Side-chain replacements in a minibinder modelled against bacterial flavodoxin

The binder covered a surface of flavodoxin built mostly from loops, where a few exposed aromatic and aliphatic side chains lay among many acidic ones. The binder itself was a three-helix design of 81 residues. All structures and outcomes were computed, with each effect inferred by comparing predicted interfaces, and nothing was measured.

Target sequence: MKVGIFYGSTTGNTENVANEICGMISGSQVAPIDGAEKADLESCDLLFFGASTWGLGELQDDWADALTMLRSANLKGKKVALFGLGDQETYSGTFVDGIKDIHDAAVEAGATIVGKCSSDGYDFQSSEAFVDDQFLGLPLDEENQSEMTGERIKEWVGQVLEESK

Starting binder sequence: MDELIELLKEAKKKFAGNEKYRELRRKFYELQEDLVKERREEKKQNGEEDQKQIDRDFKRKLKQIQDRFAEELKKLLEEHQ

Folding the sequences together gives this model.
């Protein structure tokens, strides 16, 4: 199983999370989504897509630019797990909304979404990424809950690998 | 907050890829993140009793930034009817 981890980040936090996931999965590869081509995505069996949400629900520019490419890829038969960095206190009404845009593009490309999460442990008002009582991927909050990030990633990667069998 | 969120949804549909819109988002993202950093540093430098005042000041300043962002988005939407 070939695992690819693609991230969009200009602040470093999303890249750090992507690298941490890479360290947990032997033989996986990490790359920025900026400059990635659909062949890079199509070569993987399991993909992790990670982004930070611009404060008020806007997707980070690297991912916004990449959405057309992602929609054009053929991801049928492939698994996609999503993670997003946000600030549930400051941007409580748009917490990790950017995950939704990436989710929709991946589904349009034919992917199966794995790694959906409960809202347990989060305190937010609303999120476009919270659908049918689940987050569409893993929310992370380095401003308010940074001490929880390591355990959240560890447990979530285990869940994603199990769901990808 | 609700008005700004609706304006952002409309602008995202109409102006994805528009450079003026991207520069406006970047400007206000940076202002908000500078404010988050300021609050973080003020909380480190002050005692527990000051934390509520620091949070009140943060929320007031954040609202001012977000209200200005909404005004700029309205102008952008009106100019590109």
């Amino acid at each position: 199983m070939k695992v690819g981890i693609f991230y969009g980040s200009t602040t470093g936090n999303t890249e750090n999370v992507a690298n941490e996931i890479c360290g947990m999965i032997s033989g996986s590869q990490v790359a920025p989504i900026d400059g990635a081509e659909k062949a890079d995505l199509e070569s993987c069996d399991l993909l992790f897509f990670g982004a930070s949400t611009w404060g008020l629900g806007e997707l980070q520019d690297d991912w916004a630019d990449a959405l057309t490419m992602l929609r054009s890829a053929n991801l049928k038969g492939k698994k996609v797990a999503l993670f997003g960095l946000g600030d549930q206190e400051t941007y409580s009404g748009t917490f990790v909304d950017g995950i939704k845009d990436i989710h929709d593009a991946a589904v349009e490309a034919g992917a199966t979404i794995v790694g959906k999460c409960s809202s347990d442990g989060y305190d937010f008002q609303s999120s476009e990424a919270f659908v049918d009582d689940q987050f569409l991927g893993l929310p992370l909050d380095e401003e308010n809950q940074s001490e929880m990030t390591g355990e959240r990633i560890k447990e979530w990667v285990g869940q994603v690998l199990e769901e990808s069998k | 907050m609700d008005e700004l969120i609706e304006l952002l949804k409309e602008a995202k549909k109409k102006f994805a890829g528009n450079e003026k819109y991207r520069e406006l988002r970047r400007k206000f993202y940076e202002l908000q993140e500078d404010l988050v950093k300021e609050r973080r540093e003020e909380k480190k430098q002050n005692g527990e009793e000051d934390q509520k005042q620091i949070d009140r000041d943060f929320k007031r300043k954040l609202k001012q930034i977000q209200d200005r962002f909404a005004e700029e988005l309205k102008k952008l939407l009106e100019e590109h009817q």

Each round applied one or more replacements to the current lead, initially the starting binder, and was judged against it. Only favored replacements were carried forward.

1. K12R, in the binder's first helix, was disfavored by the calculation. K12 had formed a salt bridge with target D101, whereas the arginine variant could not be placed reliably on the target. Because the positive charge was preserved, simple chemistry did not explain the result.

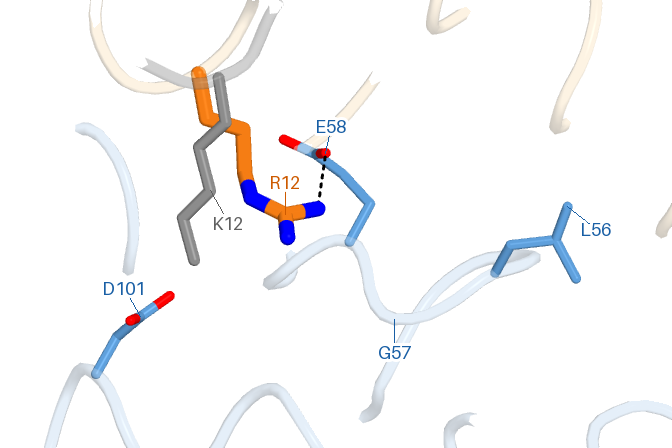
K12R is shown with target L56, G57, E58 and D101; in the close-ups the old side chain is gray, the new one orange and the target's residues blue. These views use one predicted model apiece and draw its polar contacts as dashes; the discussion ignores those that don't recur across predictions.

2. I5V+L62K was expected to be a weaker binder than the current lead. I5, in the first helix, had rested against target T94, and L62, in the third, against target T90. The variant gave no dependable binding geometry. A shorter side chain at one site or a charge at the other might have disturbed this nonpolar packing, but the two effects could not be separated.

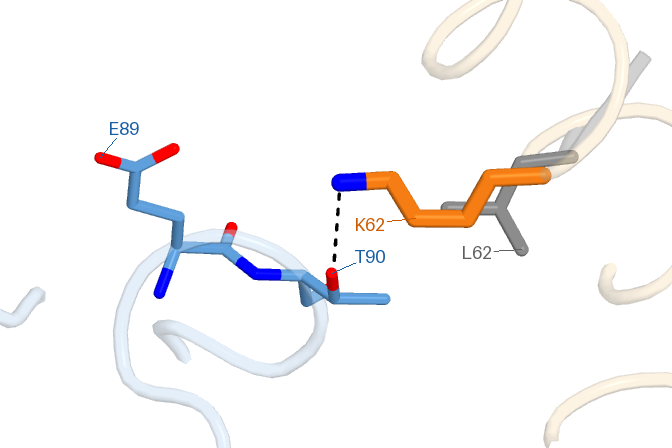
L62K is shown with target E89 and T90.

3. The calculation favored K9R, in the first helix, and this variant became the current lead. The lysine had only grazed target E128, whereas the arginine lay against it and formed salt bridges with both E128 and D97. Its longer reach and broad guanidinium group probably suited a site between neighboring carboxylates. Elsewhere, binder Y29 gained packing against target G55, while binder I5 lost its packing against T94.

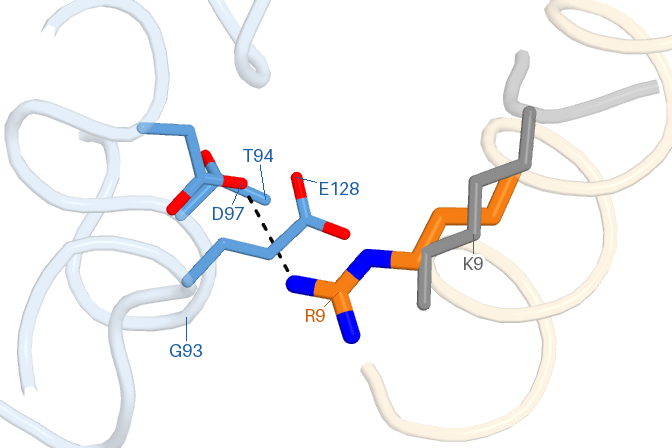
K9R is shown with target G93, T94, D97 and E128.

4. R39E, in the second helix, was strongly disfavored. R39 had been paired with target E89 in a salt bridge, and after the charge reversal no reliable complex was predicted. A glutamate here would plausibly both forfeit that attraction and repel the acidic loop.

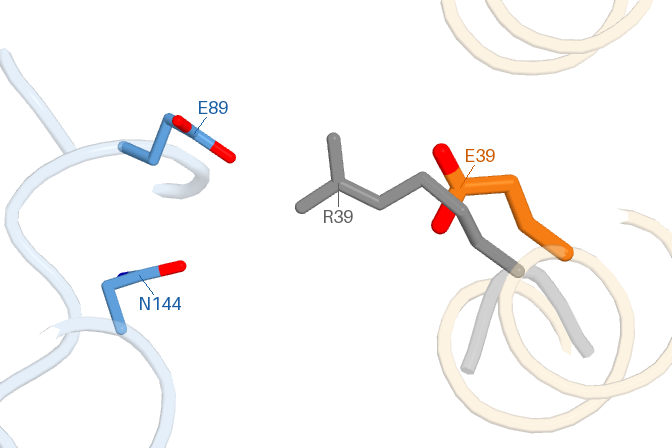
R39E is shown with target E89 and N144.

5. With R25S, also in the second helix, the design was expected to be a stronger binder, and it took over as the current lead. R25 had packed against target E58 and formed a salt bridge with it, while the serine merely brushed L56 and E58. The contacts did not account for the gain. One possibility was that a long side chain crowded this loop enough to outweigh the value of its charge.

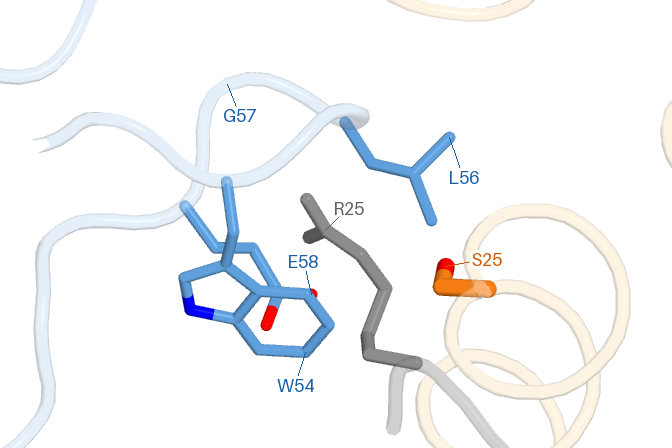
R25S is shown with target W54, L56, G57 and E58.

6. E33H yielded a design expected to be a much weaker binder. From the second helix, E33 had lain against target Y91 and hydrogen-bonded to it. The histidine variant had no trustworthy placement. A flexible carboxylate is a good acceptor for a tyrosine hydroxyl, and the shorter, more rigid imidazole may have been unable to reproduce that arrangement.

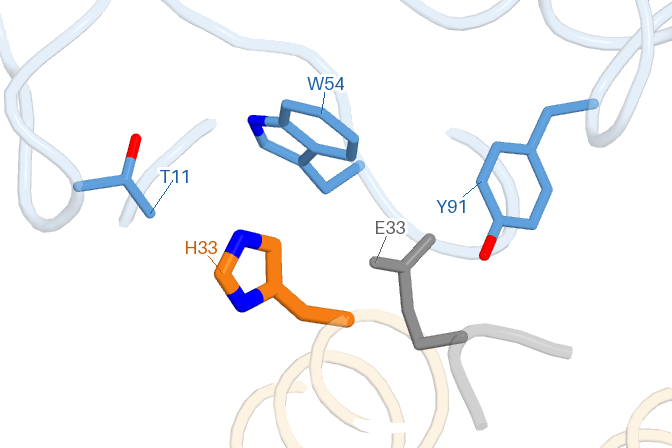
E33H is shown with target T11, W54 and Y91.

7. The second-helix pair R22Y+R39L was heavily disfavored by the calculation. In the current lead, R22 made only glancing contact with target W54, E58 and D61, while R39 held its salt bridge to E89. The variant could not be positioned with confidence. Loss of that bridge would be consistent with round 4, although the tyrosine, which removed another positive charge near acidic residues, could also have contributed.

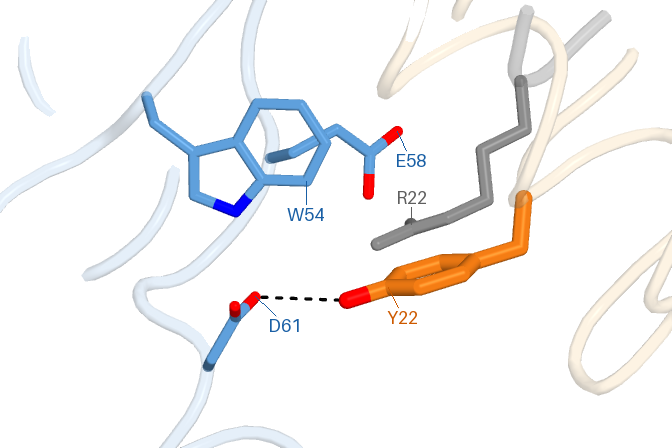
R22Y is shown with target W54, E58 and D61.

8. M1Q+L62R was disfavored. At the binder's N terminus, methionine and glutamine alike made only marginal contact with target Q125. R62 kept the leucine's packing against target T90 and added a hydrogen bond to the backbone of E89. Binder R26 gained packing against W54, but binder Q66 lost its hydrogen bond to the T90 backbone. That loss may have offset the new contacts, though neither replacement could be singled out.

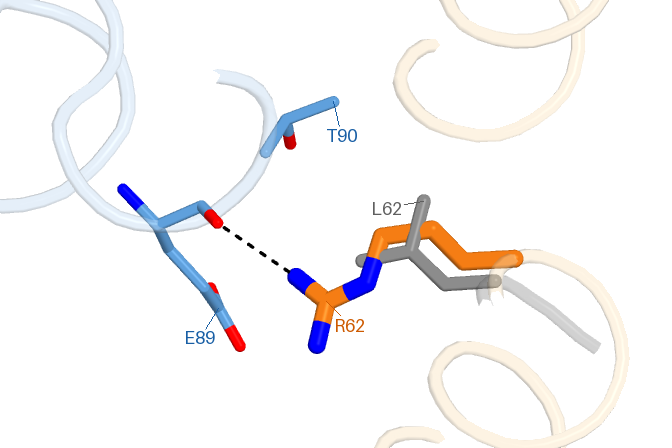
L62R is shown with target E89 and T90.

9. L62A alone was expected to make a far weaker binder. Unlike leucine, the alanine did not stay in contact with target T90 or any other target residue. Binder V36 also lost its packing against T90, Q66 its hydrogen bond to that residue's backbone, and K12 its salt bridge with E128. The leucine's nonpolar bulk therefore appeared to help seat the neighboring binder residues around T90.

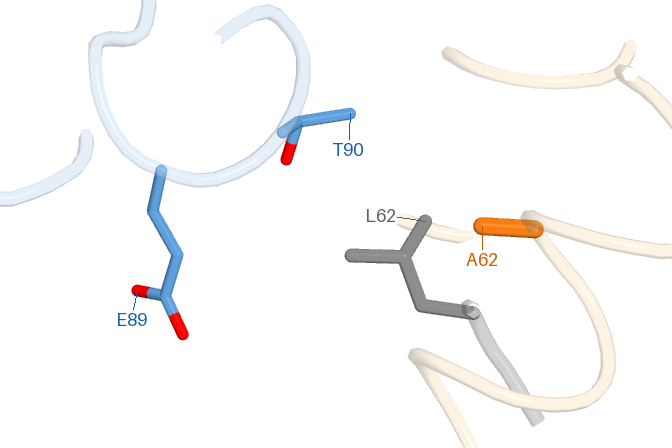
L62A is shown with target E89 and T90.

10. L8I+K12R, both in the first helix, was favored by the calculation and was adopted as the current lead. L8 had scarcely reached target L56 and T94, whereas I8 packed against L56. R12 retained the lysine's hydrogen bond to the G57 backbone and its salt bridge with E128, while adding a salt bridge with D97 and packing against G57 and E58. Binder Y21 and S25 gained packing against target E58 and W54, respectively. K12R had been disfavored in round 1, so any benefit from it presumably depended on I8 or on the earlier K9R and R25S. The credit could not be divided within the pair.

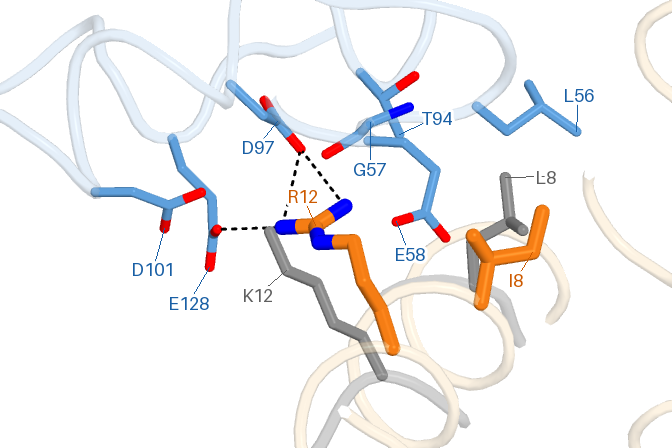
L8I+K12R is shown with target L56, G57, E58, T94, D97, D101 and E128.

11. A weaker binder was expected from Y21F, in the second helix. Y21 had packed against target E58 and hydrogen-bonded to it, but the phenylalanine, lacking the hydroxyl, lay against L56 instead. Binder R12 and S25 likewise gained contact with L56 while losing their packing against E58 and W54, respectively, and I8 gained contact with T94. The hydroxyl seemed to hold this region in register with E58 in a way that extra nonpolar contact did not replace.

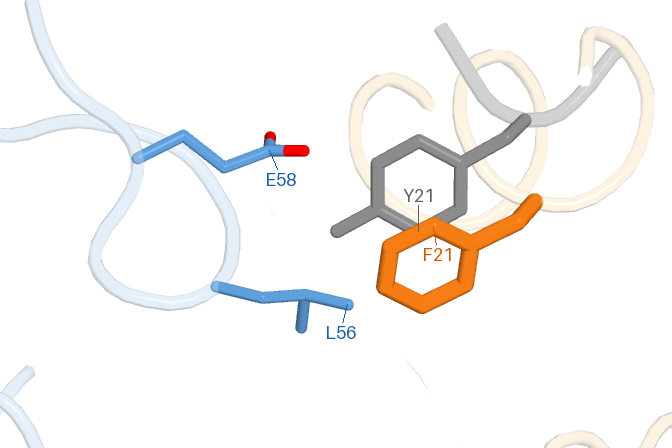
Y21F is shown with target L56 and E58.

12. The calculation strongly disfavored Y29H+Q66Y. Y29, in the second helix, had packed against target W54, G55 and Y91. Q66, in the third, had packed against L56 and hydrogen-bonded to the T90 backbone. Both thus spanned neighboring target loops. No credible complex emerged for the variant, and this round alone could not show which replacement was responsible.

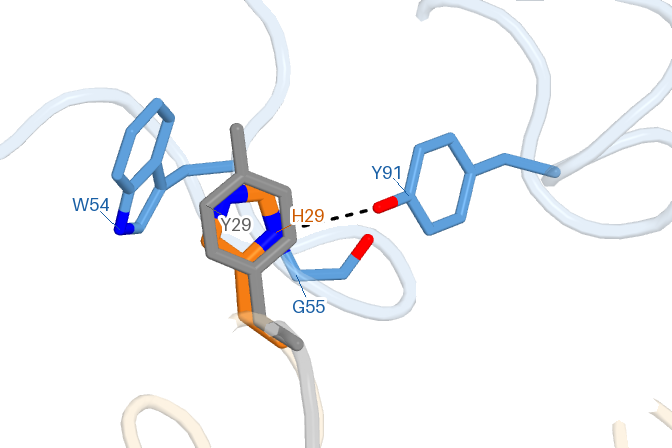
Y29H is shown with target W54, G55 and Y91.

13. I5V+Q66Y was also expected to be a much weaker binder. V5 preserved the isoleucine's packing against target G93 and T94, and Y66 preserved the glutamine's contacts with L56 and the T90 backbone. The differences lay elsewhere. Packing was lost between binder M1 and target Q125, S25 and W54, and Y29 and Y91. Binder R22 gained a salt bridge with D65, S25 packing against E58, and Q32 a hydrogen bond to Y91. This pattern suggested a shift of the binder that could not yet be assigned to either replacement.

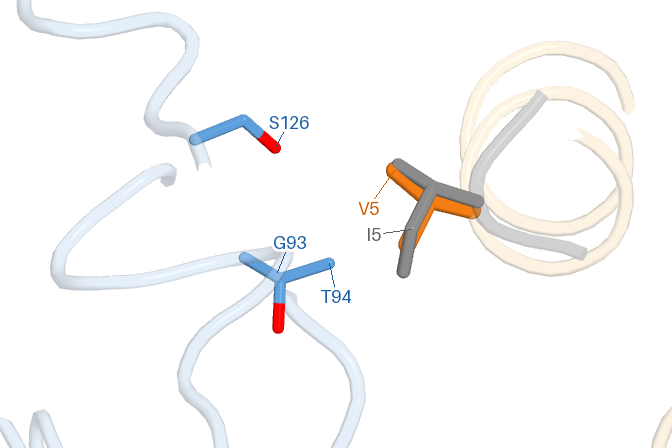
I5V is shown with target G93, T94 and S126.

14. Y29H on its own was strongly disfavored. The histidine still packed against target W54, G55 and Y91, and even added hydrogen bonds to Y91 and the G55 backbone, so its own contacts did not explain the outcome. Binder I5, I8 and S25 also gained contacts, but R12 lost its salt bridge with target E128, and both R12 and Y21 lost packing against E58. The larger, less polar tyrosine ring may have fitted better between the target's aromatic residues and so kept the rest of the interface aligned.

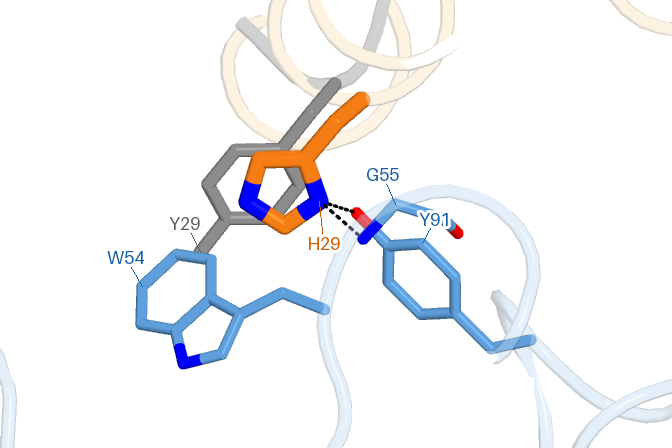
Y29H is shown with target W54, G55 and Y91.

15. K63Q, in the third helix, gave an expected weaker binder. Neither lysine nor glutamine made persistent contact with the target, although binder R12 and Y21 lost packing against target E58, and S25 against W54. No direct contact explained this. Removing a positive charge may have reduced long-range attraction to the acidic target.

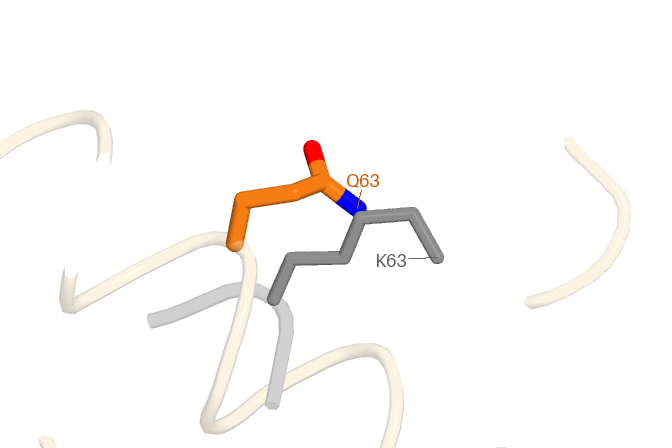
K63Q is shown without target residues, as none lay close enough to be drawn.

16. Y21F+R40W, both in the second helix, was disfavored by a wide margin. The replacements removed the hydroxyl that bonded to target E58 and the charge that paired with target E143, and the predicted placement became unreliable. Y21F alone had cost less in round 11, which suggested that exchanging the R40 salt bridge for a bulky, neutral ring added to the penalty.

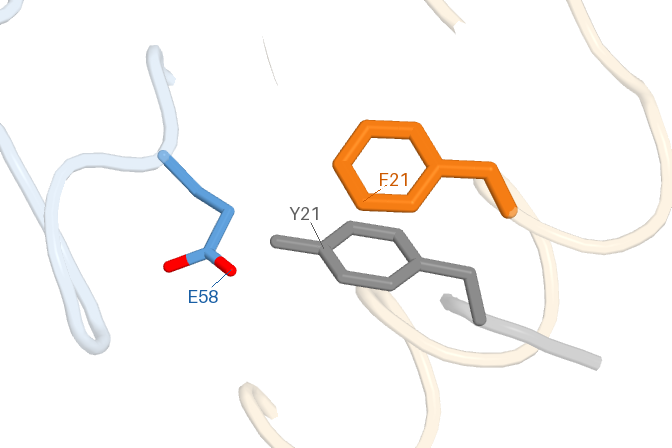
Y21F is shown with target E58.

17. Q66Y by itself was expected to be a far weaker binder. The tyrosine again kept the packing against target L56 and the hydrogen bond to the T90 backbone. As in round 13, binder M1, S25 and Y29 lost packing against target Q125, W54 and Y91, respectively, so those losses did not require I5V. The larger ring probably displaced the binder while satisfying its own local contacts.

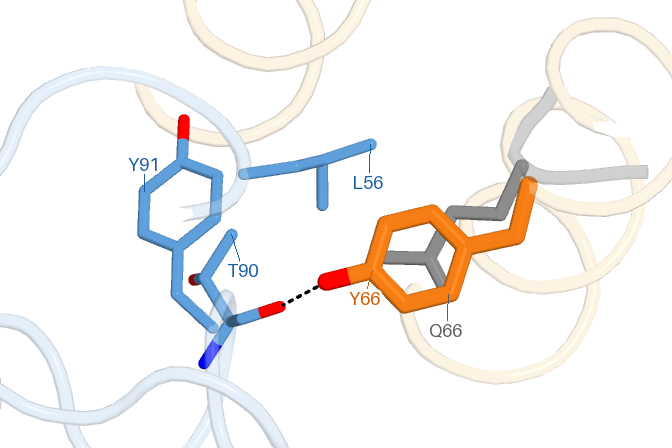
Q66Y is shown with target L56, T90 and Y91.

The best design overall was the lead from round 10, carrying L8I+K9R+K12R+R25S. It was strongly favored over the starting binder, and its interface was predicted with confidence.

Final binder sequence: MDELIELIREARKKFAGNEKYRELSRKFYELQEDLVKERREEKKQNGEEDQKQIDRDFKRKLKQIQDRFAEELKKLLEEHQ

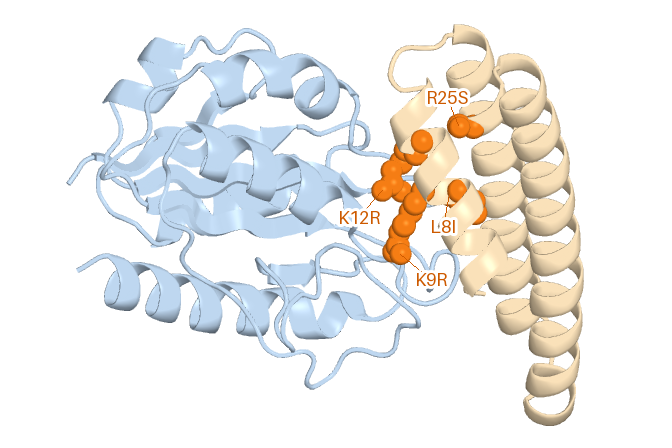
The final complex is shown with the target in pale blue, the binder in pale orange and the side chains that differ from the start as orange spheres.

On this target, the predictions favored positive side chains facing the acidic residues. Arginine at binder position 9 engaged target D97 and E128, as did arginine at 12, which was favored only in the company of L8I, K9R and R25S. Binder R39 and R40 paired with target E89 and E143, and R22 and R26 with D61. Position 25 was an exception, where a small serine was preferred to a salt-bridging arginine.

Against the target's aromatic and nonpolar loop residues, the favored design placed a tyrosine at binder position 29 on W54, G55 and Y91, a leucine at 62 on T90, and isoleucines at 5 and 8 on T94 and L56, respectively. Its polar anchors included the Y21 hydroxyl on target E58, the E33 carboxylate on Y91, and Q66 on the T90 backbone. The predictions argued against reversing the charge at 39, neutralizing 63, shrinking 62, removing the hydroxyl at 21, placing histidine at 29 or 33, and placing a bulky ring at 66 or, less certainly, at 40. Added local hydrogen bonds did not by themselves make a design favored when contacts were lost elsewhere.